The site on bacterial translation initiation factor IF-1 poses a mixed chemical problem. An exposed strand edge offers backbone hydrogen bonds, while the small nonpolar patch beside it is surrounded by polar side chains, many of them acidic. A binder has to cover this surface without leaving those polar groups stripped of water and short of partners.

The target sequence is: MAPPKRRGGAKPKGPKRDTRRTPDDEPRQTRSDAIEVTGTVVEPLPNAMFRVELENGHIVLAHISGKMRRHFIRILRGDKVTVELSPYDLSRGRVVYRFK

The starting design, an 88-residue minibinder, is: GPEDEAEIVITLRHKGKIQKIIIRGRKKKGKPLKLSKKFRKKLKKLFKKLRKKFPKKMVEHVINPINVFIKKNKNFKPELETYEEIEQ

Co-folded model of the target and the binder:
Amino acid sequence: MAPPKRRGGAKPKGPKRDTRRTPDDEPRQTRSDAIEVTGTVVEPLPNAMFRVELENGHIVLAHISGKMRRHFIRILRGDKVTVELSPYDLSRGRVVYRFK
Amino acid sequence: GPEDEAEIVITLRHKGKIQKIIIRGRKKKGKPLKLSKKFRKKLKKLFKKLRKKFPKKMVEHVINPINVFIKKNKNFKPELETYEEIEQ
Repeated sequence: MAPPKRRGGAKPKGPKRDTRRTPDDEPRQTRSDAIEVTGTVVEPLPNAMFRVELENGHIVLAHISGKMRRHFIRILRGDKVTVELSPYDLSRGRVVYRFK
Repeated sequence: GPEDEAEIVITLRHKGKIQKIIIRGRKKKGKPLKLSKKFRKKLKKLFKKLRKKFPKKMVEHVINPINVFIKKNKNFKPELETYEEIEQ
């Protein structure tokens, strides 16, 4: 809401029902290194994959996160999403959030 | 939603350190704008801070898209917001 004055007040993680046995997609690296960026879905692909264009024009191939799949989140062309990328392979990622 | 805005949002996560970076620009009427000296100083400070807190390769992969975003949006007046958290 008033973000400029919050220096480390927000906890960005979802304190949901914390399943501890990790998300379905085996993100063994989730607690070490990750980059999350916003982008726009350009094209849905087979097998719950999507082409997502980032703000810098880069196209990434992303799959839906298991959490979003379990909650039946539908992702369509033009949707704004957050993509979690490995800092070591920026061409592939995981869609972890869909903006309304 | 303003169609005259551009933004890039990046969150870095490394060993319990979380850094969120938001750069948002509003389009000025029709003219390309030069980046203010103040904004450039803020970016330099941010990048220096990131290099102290995060691995070099990770920081490089954040700096590049930020620079591309800024280059693409020359007619916007950008503002920088940052948020950080350290997980115990």

Every structure and every effect on binding described here is computed, not measured.

At the start, the binder's first strand pairs with the target's strand edge, with backbone hydrogen bonds from T11 to target E36 and from R13 to target A34. Along that binder strand, E7 and R13 form salt bridges with target K80 and E36, I8 and I10 rest against target E55 and V37, and H14 hydrogen-bonds to target D33. The binder's second helix lies alongside, where M58, H61, V62, P65 and V68 cover a surface that includes target I35, N56, P87 and L90. This design is the initial running best.

In comparison to the running best, the binder carrying E7D shows essentially no change in predicted affinity. Aspartate is one methylene shorter than glutamate but still makes the salt bridge with target K80, presumably because the flexible lysine can meet either acid. E7 stays.

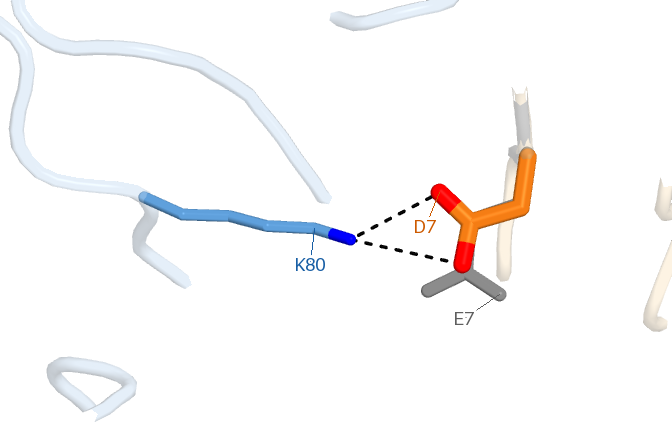
E7D is shown near target K80, with the old binder laid onto the new pose, the old side chain gray, the new one orange and the target residue blue. Each close-up shows one of several predicted models, with close polar atoms joined by dashes; a bond that most other predictions lack is treated as absent in the text.

According to the prediction, the E85W variant binds about as well as the running best. Position 85, on the binder's third strand, has no steady target contact with either side chain. The pose nevertheless shifts: binder E7 gains a backbone hydrogen bond to target K80, R13 bonds to the backbone of target S32, and V68 meets target E55. Meanwhile, R13 loses its salt bridge with target E36 and V62 leaves target I35. These changes may offset one another, and the substitution is not kept.

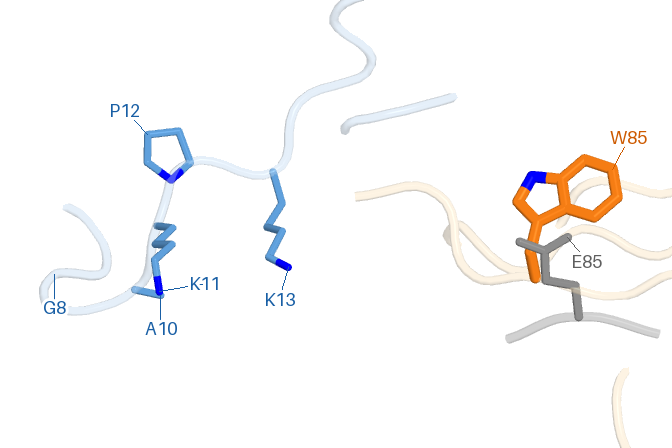
E85W is shown with target G8, A10, K11, P12 and K13.

The I10F variant is predicted to bind about as strongly as the running best. On the first strand, phenylalanine lies against target V37 just as isoleucine does. There appears to be room for a ring, but the extra bulk finds no new partner, and I10 is retained.

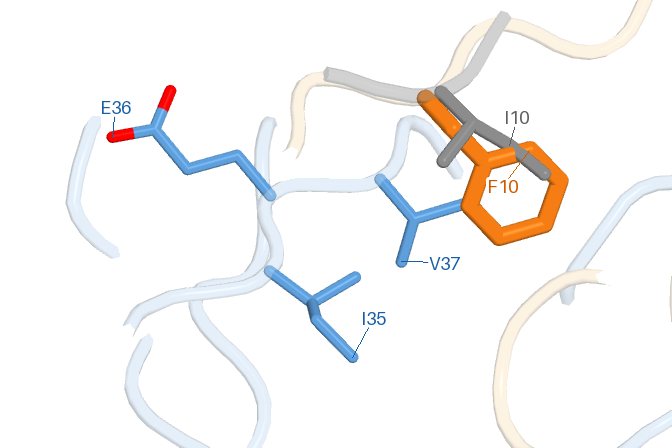
I10F is shown beside target I35, E36 and V37.

The V68R variant is expected to show binding on par with the running best. Valine on the second helix touches target N56, whereas the longer arginine lies against target H58 and hydrogen-bonds to it. The pose shifts, adding a backbone hydrogen bond between binder V9 and target T38. The cost of ordering and desolvating an arginine may cancel these gains. V68 stays.

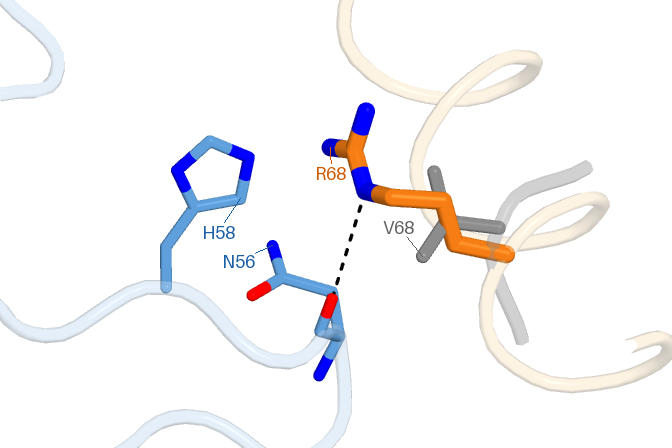
V68R is shown with target N56 and H58.

Per the model, E85F probably leaves recognition of the target intact. Like the glutamate and the tryptophan, phenylalanine finds no lasting partner from this third-strand position, which suggests that neither charge nor aromatic surface matters much here. E85 remains.

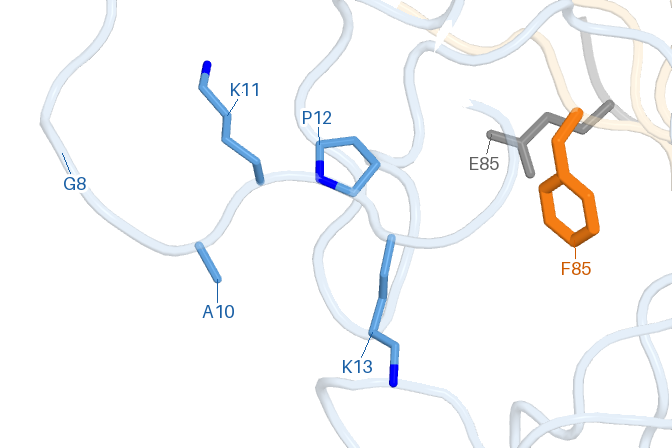
E85F is shown with target G8, A10, K11, P12 and K13.

Introduced into the binder, M58Y gives a lower predicted affinity. Methionine on the second helix fits among target D33, A34, I35 and P87; with tyrosine, the complex cannot be modelled reliably. A plausible reading is that a slender, flexible chain follows this surface in a way that a rigid ring cannot. M58 is kept.

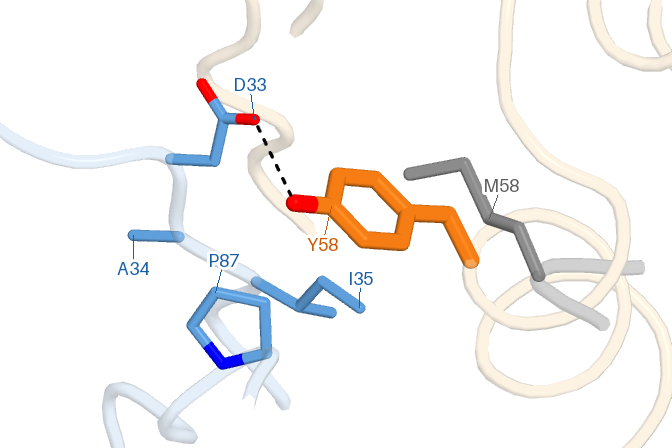
M58Y is shown among target D33, A34, I35 and P87.

Compared with the running best, the binder carrying V68L shows about the same computed affinity. Valine sits against target N56, while leucine only grazes it. Taken with the arginine result, this suggests that close packing between these two positions contributes little. The running best is unchanged.

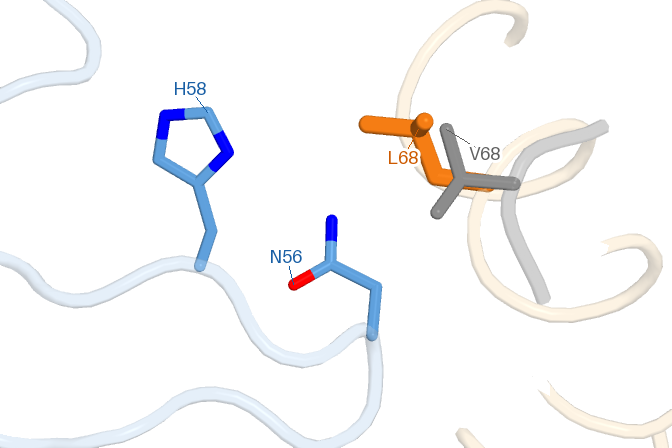
V68L is shown near target N56 and H58.

According to the prediction, the K72L variant binds the target worse than the running best. This second-helix lysine only brushes target E55, N56 and G57, and the leucine variant has no dependable placement. Such light contacts do not explain the loss, though a positive charge near an acidic surface may help at a distance. K72 stays.

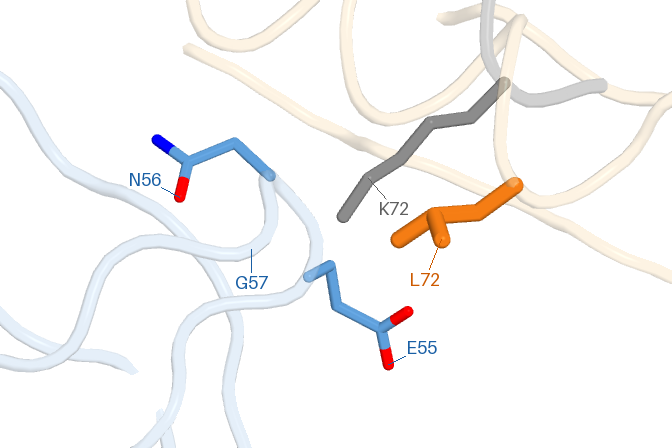
K72L is shown with target E55, N56 and G57.

The M58E variant is predicted to bind less strongly than the running best. Methionine's fit against target D33, A34, I35 and P87 gives way to an uncertain binding arrangement. Glutamate would bring a charge against nonpolar side chains and close to another acid, so flexibility alone seems insufficient here. Methionine is again retained.

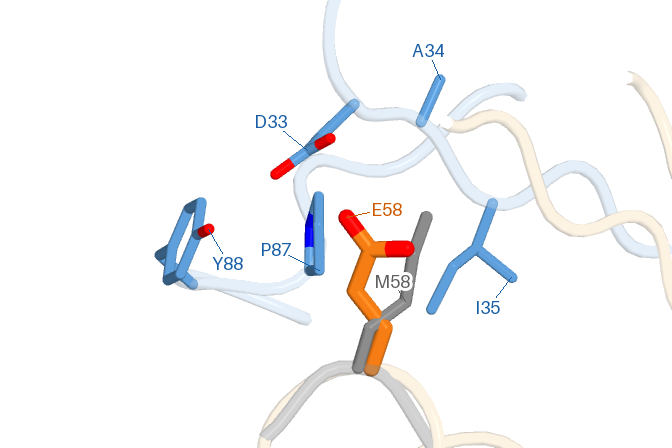
M58E is shown laid onto the earlier design's pose, with target D33, A34, I35, P87 and Y88.

The R13N variant is expected to show weaker binding than the running best. Arginine on the first strand pairs through its backbone with target A34 and forms a salt bridge with target E36, while the variant yields no trustworthy complex. Asparagine may be too short to reach that acid, and it is generally a poor strand former. R13 stays.

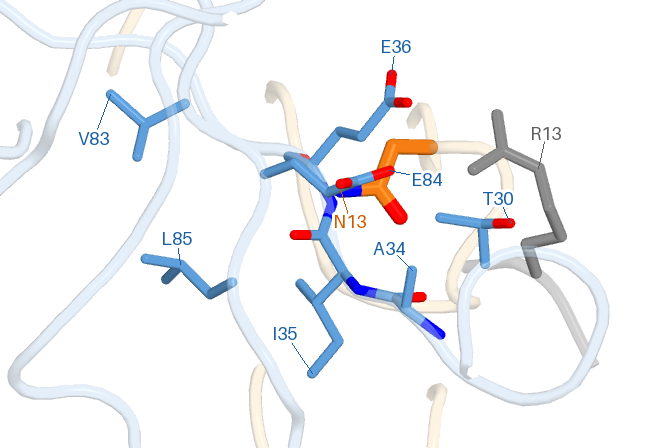
R13N is shown laid onto the earlier design's pose, with target residues including A34, I35, E36 and E84.

Per the model, R13H probably leaves recognition of the target about where it is. Histidine keeps the backbone pairing with target A34 and replaces the salt bridge with a hydrogen bond and close contact to target E36. The pose shifts, and binder V62 loses touch with target I35. A full salt bridge thus seems dispensable if the side chain still engages the acid. With no advantage predicted, R13 remains.

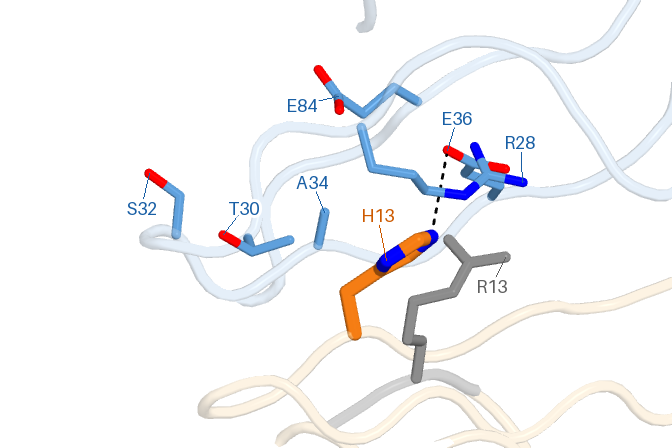
R13H is shown with target residues including S32, A34 and E36.

Introduced into the binder, H61N improves the predicted affinity. On the second helix, both histidine and asparagine hydrogen-bond to the backbone of target P87 and lean on target L90, so the contacts do not account for the gain. The smaller amide may simply make the same bond with less strain. H61N is carried forward into the new running best.

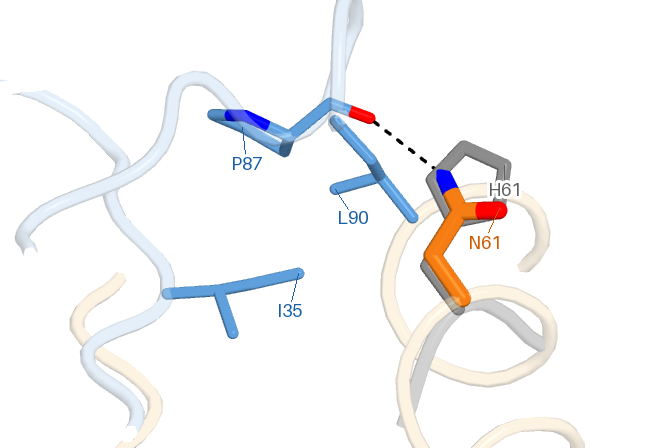
H61N is shown with target I35, P87 and L90.

In comparison to this running best, the binder that adds V9I shows a large gain in predicted affinity. In the running best, V9 on the first strand already pairs backbone to backbone with target T38. Isoleucine keeps that pairing, adds further hydrogen bonding through the backbone and presses against the threonine. Binder P65 also regains the contact with target N56 seen in the starting design. Both valine and isoleucine are beta-branched and suit a strand, so the extra carbon probably helps by seating the paired strands more snugly. The running best now carries V9I and H61N.

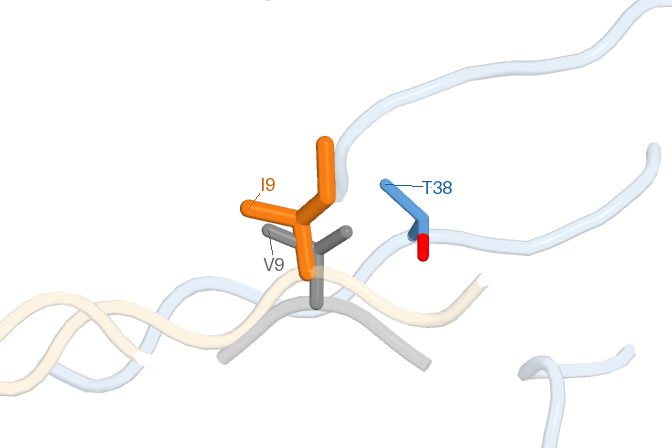
V9I is shown beside target T38.

According to the prediction, the P55V variant binds far worse than the running best. The proline sits in the binder loop before the second helix and only skims target Y88; with valine, the binder has no well-defined position on the target. That slight contact cannot readily explain so large a loss. Proline's restricted backbone may instead hold the loop in a shape that positions the helix. P55 is kept.

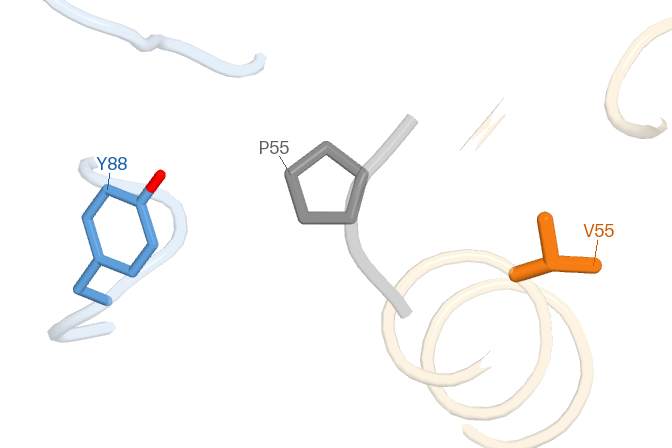
P55V is shown laid onto the earlier design's pose, near target Y88.

The H14E variant is predicted to bind much less strongly than the running best. Histidine on the first strand rests against target D33 and hydrogen-bonds to it, whereas no reliable complex emerges with glutamate. The likely cause is that a hydrogen-bond partner has become a negative charge facing another negative charge. H14 stays.

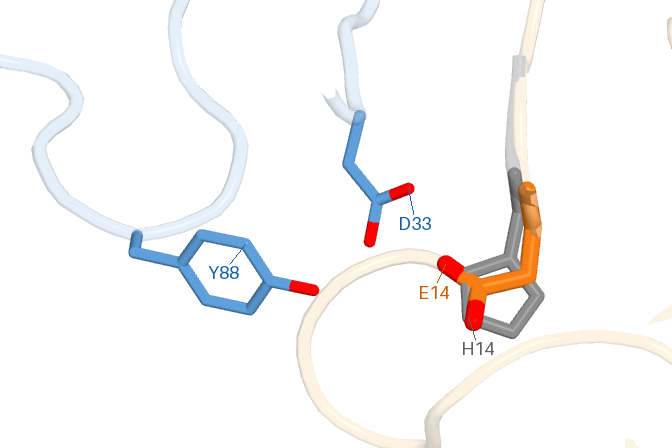
H14E is shown laid onto the earlier design's pose, with target D33 and Y88.

The P65I variant is expected to show much stronger binding than the running best. Proline touches target N56, and isoleucine keeps that contact while extending to target V37 in the nonpolar patch. The substitution also restores a backbone NH within the second helix, where proline interrupts helical hydrogen bonding. Better burial and a more regular helix may both contribute, and this variant cannot separate them. P65I joins V9I and H61N in the running best.

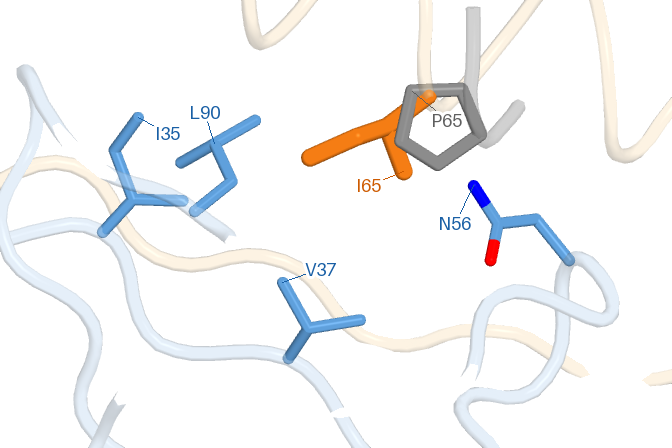
P65I is shown with target I35, V37, N56 and L90.

Per the model, E7L probably makes little difference to recognition of the target. The first strand gives up its salt bridge with target K80, and leucine makes only glancing contact with target T38 and E55. Since the acid can be shortened or removed with little predicted effect, the bridge appears to be worth little, as is common for ion pairs exposed to water. E7 is retained.

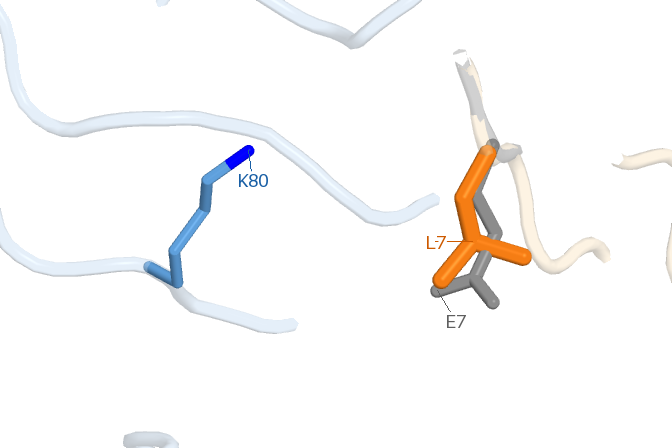
E7L is shown near target K80.

The best design overall carries V9I, H61N and P65I and is predicted to bind far better than the start, with a confidently modelled interface. Its sequence is: GPEDEAEIIITLRHKGKIQKIIIRGRKKKGKPLKLSKKFRKKLKKLFKKLRKKFPKKMVENVINIINVFIKKNKNFKPELETYEEIEQ

In this complex, the binder's first strand pairs with target A34, E36 and T38. The second helix covers target I35 and V37 and also makes contacts beyond those of the starting interface: binder K57 lies against target Y88, F69 meets target E55 and N56, and K72 forms a salt bridge with target E53.

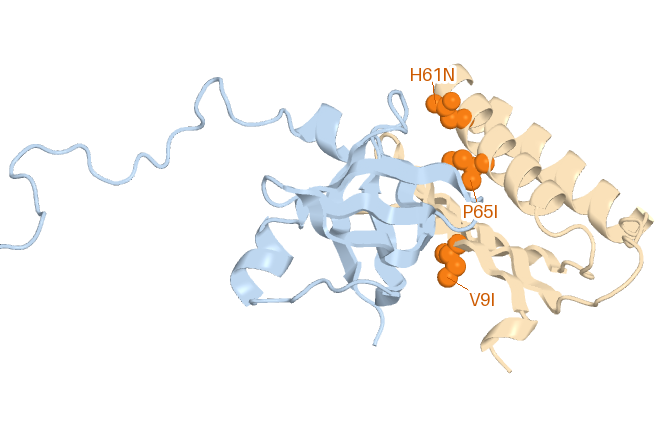
The whole final complex is shown with the target pale blue, the binder pale orange and the side chains from V9I, H61N and P65I as orange spheres.

The predictions favor a binder that extends the target's sheet with a strand and covers the adjacent nonpolar patch with a helix. On the strand, binder positions 9, 11 and 13 carry the backbone pairing. Position 9 prefers isoleucine to valine against target T38, and position 10 accepts either isoleucine or phenylalanine against target V37. Position 13 is best given a side chain that reaches target E36, such as arginine or histidine, and position 14 a hydrogen-bond partner for target D33, such as histidine.

On the helix, they favor flexible, nonpolar methionine at 58, a small amide at 61 for the backbone of target P87, and isoleucine rather than proline at 65, with lysine kept at 72 and proline kept in the loop at 55. They argue against acids at binder positions 14 and 58, both near target D33, and against tyrosine at 58, asparagine at 13, valine at 55 and leucine at 72. Binder positions 7, 68 and 85 tolerate the substitutions tried, but none of those brings a predicted gain.